Q: How can a nanobody cover a hydrophobic patch while accommodating the charges around it? That is the problem on this Enterobacterales toxin, where Ile37, Phe38, Met45 and Ile48 share a site with Arg30, Asp33 and Arg64.

The target sequence is MYKLSGKAVEDFRGIYDYTLGKFGEEQADRYTDSLGIFLDTLSQMPEIGQDYDAIPEVKKIAFRFHTVYYVIRVDDILIARILHQLMEPRRHW

The starting nanobody is QVQLVETGGGLVQPGGSLRLSCTASGFTYDYGIGTWYRQAPGKQRELVAVITDESGRTNYTDSVRGRFTISRDNTKNMVYLQMNSLKPEDTAVYYCNVDGGKSWGQGTQVTVSS

Backbone model:
């Protein structure tokens, strides 16, 4: 099971809106549906990601054009951010 | 709609090897992750192996680590599971998945018996 942080919810919505504007509804639906499926699978084997050196306990993993940043918790994973791979993570999220 | 076809199962002796193949069509590789599951009679379907699309990272359940290798060929929409050193406990129907369990194929039977 995964949960989205408030900023990750905004990230997810922004991905949909950008994809909708550029490629249309079908591609936006496909990409974000695939992202949701990826996050579900990630929650089942969360150790597959690599450590994000800049922030202790945070892991990162690529999904297509984005990097998913997340934290493993006792009963779930928390998705902290979902950022485009060409964006540098800001010093504060 | 994703359509999944698993092949490569069969009857083998303990210590034997099999290579499973999964062909996915439809919304393939947009999901960014390939998986193999297995289901033994009377048991729940369990996740066996995972491979990510972009980084090629893999992970395995403990009972198969070191014996099974998941791989993929994005140019052919194929996901593979190389199974070595097979044991009777590996007997199950094996399923690939790329869509979080929304679609399932018929699976391929693997039977390991002396």
């Amino acid at each position: 099971m995964y949960k989205l942080s408030g900023k990750a919810v905004e990230d997810f919505r922004g991905i949909y809106d950008y994809t909708l504007g550029k490629f249309g509804e079908e591609q936006a639906d496909r990409y974000t549906d695939s992202l949701g499926i990826f996050l579900d699978t990630l929650s089942q084997m969360p150790e597959i990601g690599q450590d994000y050196d800049a922030i202790p306990e945070v892991k990162k993993i690529a999904f297509r054009f984005h990097t998913v940043y997340y934290v493993i918790r006792v009963d779930d994973i928390l998705i902290a951010r979902i950022l485009h791979q060409l964006m540098e993570p800001r010093r504060h999220w | 709609q994703v359509q999944l076809v698993e092949t490569g199962g069969g009857l083998v002796q303990p210590g034997g090897s099999l290579r499973l193949s999964c062909t996915a069509s439809g919304f393939t590789y947009d999901y960014g992750i390939g998986t193999w599951y297995r289901q033994a009679p009377g048991k729940q379907r369990e996740l066996v192996a995972v491979i990510t699309d972009e980084s090629g990272r893999t992970n395995y359940t403990d009972s198969v680590r070191g014996r099974f290798t998941i791989s993929r060929d994005n140019t052919k929409n194929m996901v593979y599971l190389q199974m070595n050193s097979l044991k009777p406990e590996d007997t199950a129907v094996y399923y690939c998945n790329v869509d979080g369990g929304k679609s399932w194929g018929q699976g391929t039977q693997v039977t390991v018996s002396s």

A: Structures and binding effects here all come from computer models, not measurements. Numbering is sequential along each chain, with no antibody scheme. Mutated residues belong to the binder, and those they touch to the target. Each mutant is compared with the parent sequence, the best design so far.

Q: Asp30 in CDR1 forms a salt bridge with Arg64, Ile33 rests on Phe38 and Thr41, and Arg57 in CDR2 meets Ile48 and Gln50. Should D30I+I33L+R57K be avoided?

A: Not necessarily; it is predicted to be neutral, and the parent sequence stays. Leu33 keeps both contacts, Lys57 only grazes the target, and the bridge disappears. Binder Tyr31 now reaches Arg64, perhaps compensating.

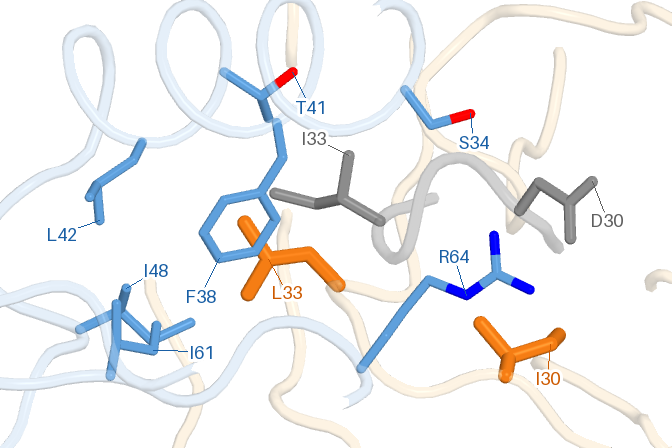
I33L and D30I near target Phe38, Thr41 and Arg64, with old side chains gray, new ones orange and target residues blue. Dashes in these pictures mark polar contacts in a single prediction; the text counts only contacts that most of the models share.

Q: Glu54 in CDR2 lies against Ala62 and Arg64, while Gly100 in CDR3 brushes Ile37. Does E54Y+G100W weaken or strengthen binding?

A: It weakens predicted binding. No reliable pose emerges, so crowding by the two large rings is only a guess.

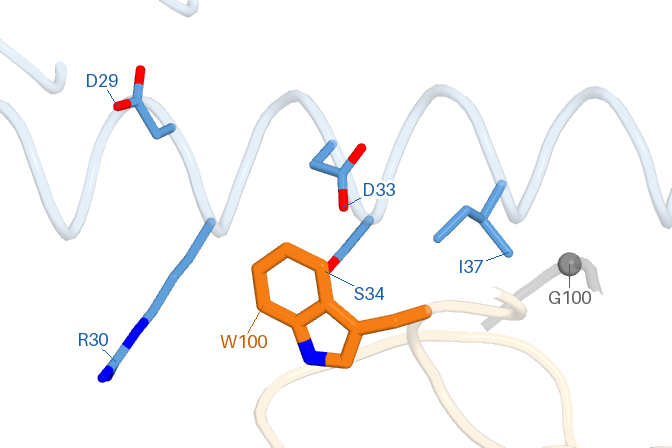
G100W, laid onto the parent's pose, near target Asp33, Ser34 and Ile37.

Q: Is D30E+I33K, which alters the Arg64 bridge and the Phe38 and Thr41 contact, worth pursuing?

A: No, it is predicted to bind worse, with uncertain placement. Burying lysine's charge against Phe38 could be costly, though D30E may contribute.

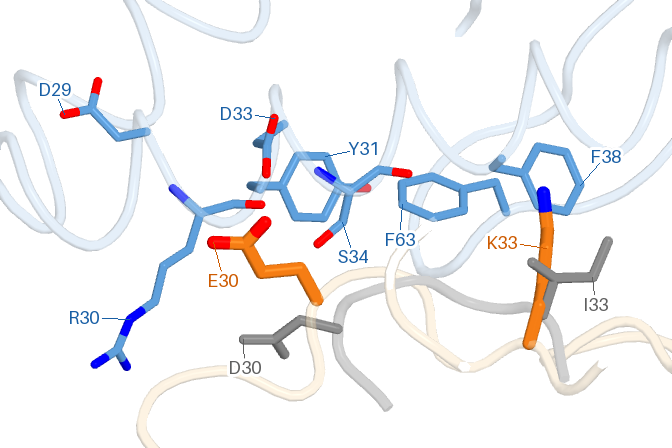
I33K and D30E, laid onto the parent's pose, near target Ser34, Phe38 and Phe63.

Q: Thr52 in CDR2 touches Ile48 and Ile61, near Glu54's contact with Ala62 and Arg64. Does T52Y+E54D reduce binding?

A: Yes, the model expects a reduction and cannot settle on a pose. Tyrosine may be too large here, or aspartate too short.

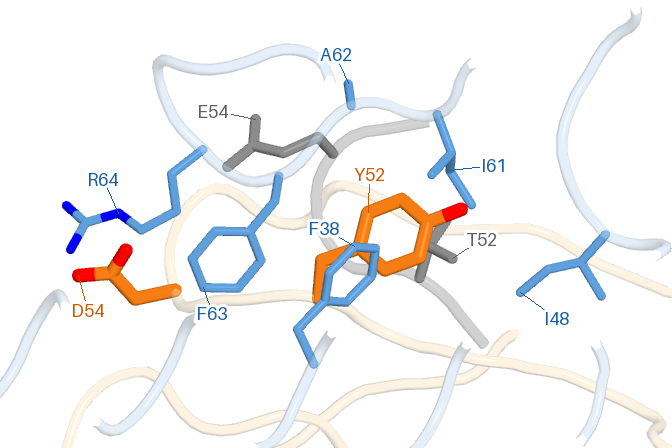
T52Y and E54D near target Ile48, Ile61, Ala62 and Arg64.

Q: Gly32 in CDR1 skims Phe38 and Phe63. How would you classify D30I+G32N, which also replaces the aspartate paired with Arg64?

A: Predicted binding is about unchanged, so the parent sequence stays. The pose shifts, and Asn32 meets Ala62 and Phe63 and hydrogen-bonds to Arg64's backbone. Binder Tyr29 also bonds to Arg64. These gains may offset the lost bridge and lost packing on Thr41, Ile61 and Ala62.

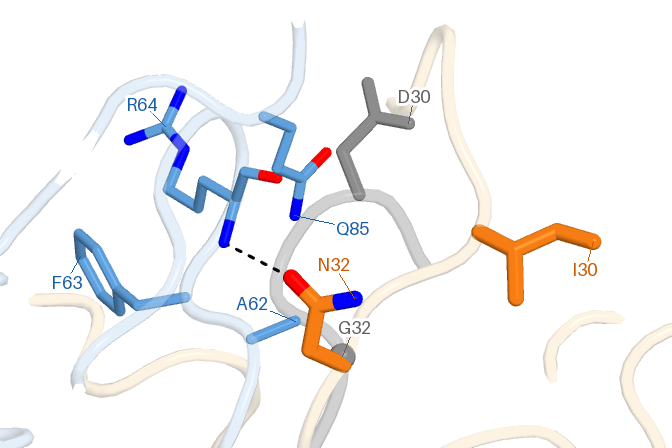
G32N and D30I near target Ala62, Phe63 and Arg64, with the old binder laid onto the new pose.

Q: Tyr31 in CDR1 sits on Ser34, and Asp99 in CDR3 grazes Ile37. Should Y31L+D99I be avoided?

A: Not necessarily; the prediction is neutral and the parent sequence is kept. Both new side chains only brush the target, so the added hydrophobicity seems to find little to cover.

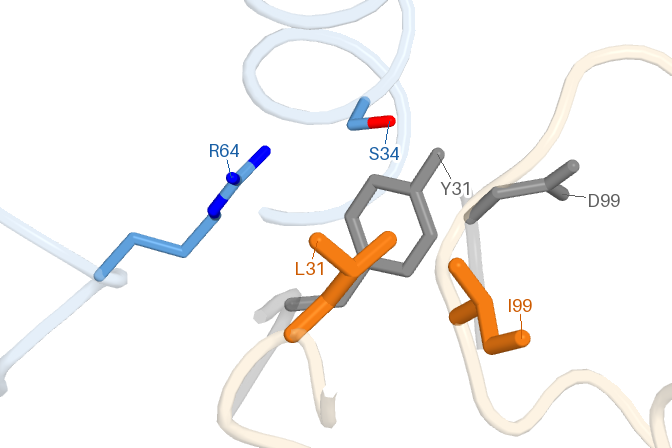
Y31L and D99I near target Ser34 and Arg64, with the old binder laid onto the new pose.

Q: Val50 in CDR2 covers Met45 and Ile48. Does D30P+G32I+V50R, which also changes the bridging Asp30 and lightly touching Gly32, weaken or strengthen binding?

A: It is expected to weaken it, and the pose is unresolved. Arginine plausibly suits that hydrophobic patch poorly, but proline or isoleucine could also distort CDR1.

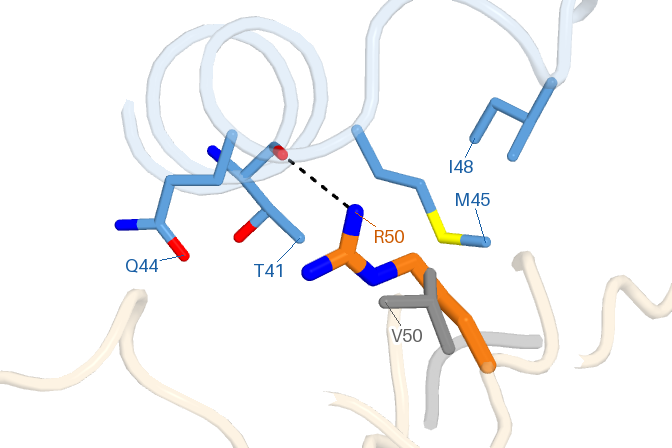
V50R near target Thr41, Gln44, Met45 and Ile48.

Q: Val98 in CDR3 just reaches Ile37, while Asp30 pairs with Arg64 and Ile33 covers Phe38 and Thr41. Is D30E+I33S+V98P worth pursuing?

A: No, predicted binding is worse, without a trustworthy pose. Serine may leave Phe38 poorly covered and proline may strain the backbone, but the mutations cannot be separated.

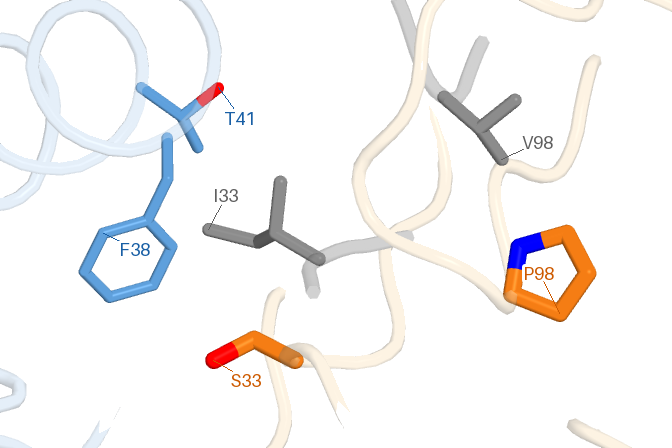
I33S and V98P near target Phe38 and Thr41.

Q: Tyr31 leans on Ser34, and Gly100 brushes Ile37. Does Y31F+G100S reduce binding?

A: No, predicted binding holds, and the parent sequence remains. Phe31 has no lasting contact while Ser100 settles against Ile37, possibly an even trade.

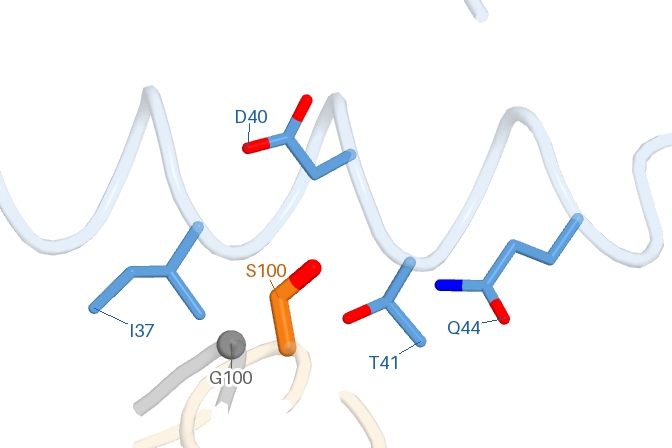
G100S near target Ile37, Asp40 and Thr41.

Q: Thr35 in CDR1 grazes Thr41, and Thr52 meets Ile48 and Ile61. How would you classify T35H+T52E?

A: Predicted binding is decreased. The pose is uncertain, but a carboxylate against two isoleucines seems unfavorable, and histidine may add crowding.

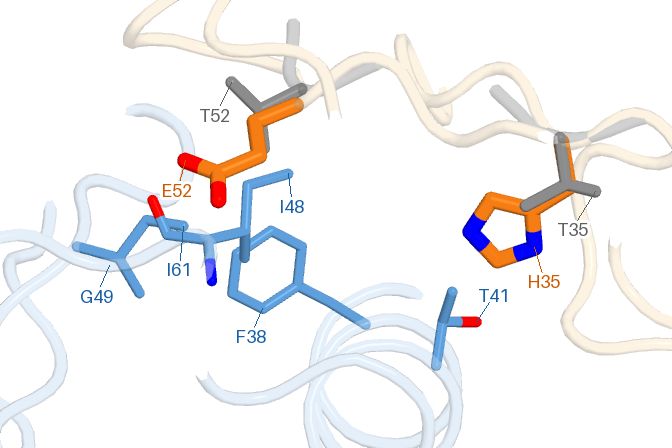
T52E and T35H, laid onto the parent's pose, near target Thr41, Ile48 and Ile61.

Q: Ile33 covers Phe38 and Thr41, while Gly101 in CDR3 has no stable contact. Should I33L+G101D be avoided?

A: No, it greatly boosts predicted binding and becomes the parent sequence. In a shifted pose, Leu33 stays on Phe38 and Asp101 forms a salt bridge with Arg64. Binder Tyr29 hydrogen-bonds to Arg64 and meets Phe65, and framework Tyr37 bonds to Thr41. This new network probably outweighs the packing CDR2 loses, though neither mutation is tested alone.

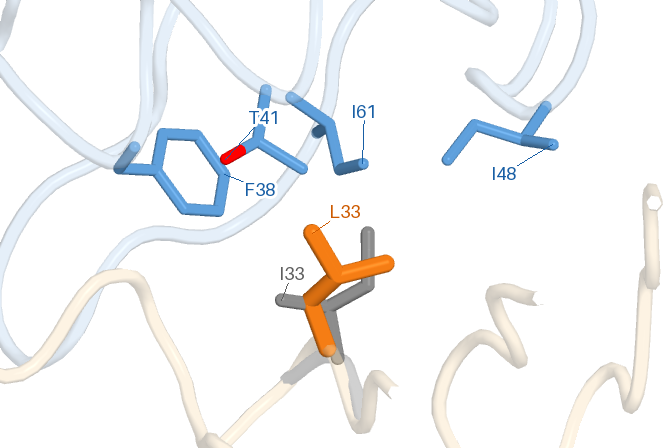
I33L near target Phe38 and Thr41, with the old binder laid onto the new pose.

Q: Gly32 now grazes Ala62, and Arg57 rests on Ile48. Does G32N+R57K weaken or strengthen binding?

A: It strengthens predicted binding, and both mutations are carried forward. Asn32 hydrogen-bonds to Ala62's backbone, and Lys57 to Gly49's, despite the like charge of target Lys59 nearby. Binder Leu33 regains Thr41, and Glu54 reaches Gln50 and Ile61. Both mutations appear in earlier neutral mutants, so their value may depend on the pose and accompanying changes.

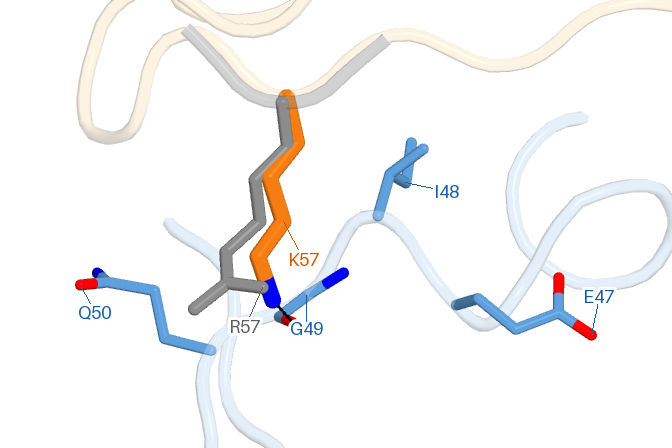
R57K near target Ile48, Gly49 and Gln50.

Q: Asn32 bonds to Ala62's backbone, and Thr35 brushes Thr41. Is N32S+T35Y worth pursuing?

A: No, it is predicted to bind far worse. Ser32 keeps the bond and Tyr35 presses on Thr41, but binder Leu33 and Glu54 lose their recent gains. The ring may wedge the surfaces apart, although serine could share the blame.

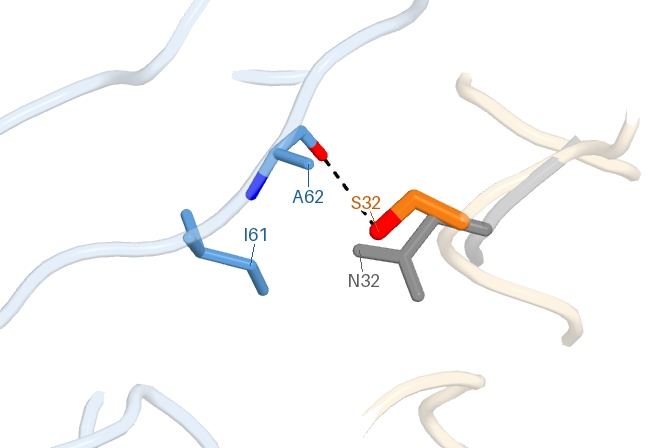
N32S near target Ile61 and Ala62.

Q: Thr28 in CDR1 has no steady partner, Ser55 in CDR2 touches Gln50, and Lys102 in CDR3 forms a salt bridge with Asp33. Does T28D+S55G+K102T reduce binding?

A: No, predicted binding increases, making this the parent sequence. Thr102 touches Asp33 without a bridge, Gly55 skims Gln50, and Asp28 just reaches Arg64. Binder Lys57 loses its backbone bond but escapes target Lys59. Better electrostatics may help, yet the contacts do not clearly explain the gain.

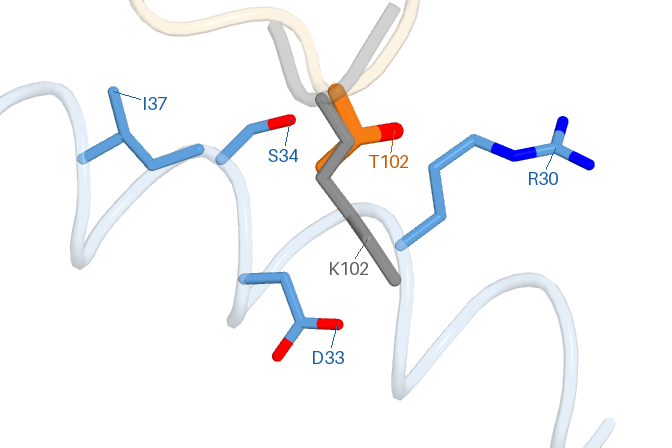
K102T near target Arg30, Asp33, Ser34 and Ile37.

Q: Leu33 covers Phe38 and Thr41, while Asp101 by now only brushes Ser34 and Ile37. How would you classify L33Q+D101S?

A: Predicted binding is decreased, although both replacements keep the same neighbors. Glutamine's polar amide probably suits Phe38 less well, and losing the negative charge may also matter.

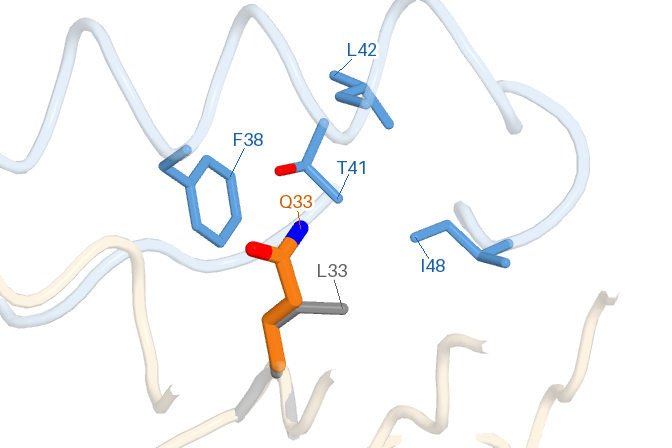
L33Q near target Phe38, Thr41 and Ile48.

Q: Tyr29 in CDR1 lies against Arg64 and Phe65, and Gly100's backbone hydrogen-bonds to Ser34. Should Y29E+G100Y be avoided?

A: Yes, predicted binding drops sharply. Glu29 retains only Phe65, and Tyr100 meets Arg64 instead of bonding to Ser34. Losing the ring at 29, the close backbone approach at 100, or both could explain it.

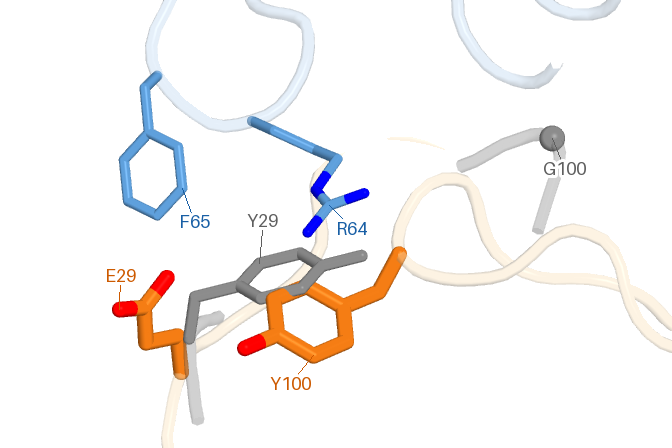
G100Y and Y29E near target Arg64 and Phe65, with the old binder laid onto the new pose.

Q: Which design is best overall?

A: The one combining I33L+G101D, G32N+R57K and T28D+S55G+K102T. It is predicted to bind far better than the start, with a confidently modelled interface.

Its sequence is QVQLVETGGGLVQPGGSLRLSCTASGFDYDYNLGTWYRQAPGKQRELVAVITDEGGKTNYTDSVRGRFTISRDNTKNMVYLQMNSLKPEDTAVYYCNVDGDTSWGQGTQVTVSS

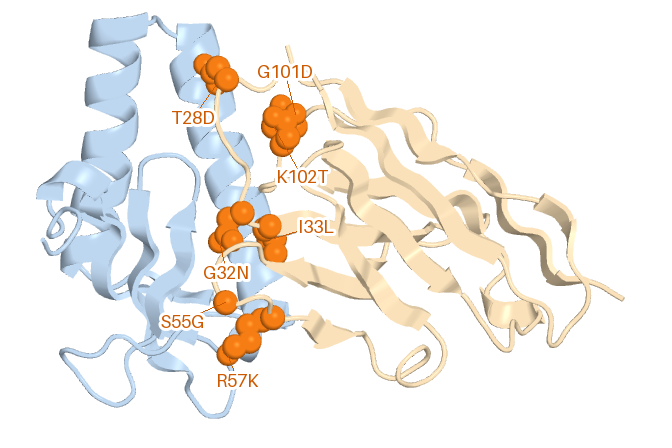
The final complex, with the target pale blue, the binder pale orange and side chains that differ from the start as orange spheres.

Q: What does this target want from a binder?

A: The predictions favor a hydrophobic center, with binder Leu33 on Phe38 and Thr41, and Leu47, Val50 and a compact Thr52 across the Met45 and Ile48 patch. Around it, they favor an aromatic Tyr29 against Arg64 and Phe65, and hydrogen bonds from Asn32 to Ala62's backbone, Tyr37 to Thr41 and Gly100's backbone to Ser34. Aspartate at binder position 101 accompanies the largest gain, though its salt bridge does not persist, and the starting bridges appear dispensable.

The predictions disfavor mutants with polar or charged side chains at binder position 33, charge at 50 or 52, or rings at 35, 52 or 100. Every mutant combines several mutations, so these preferences remain inferences.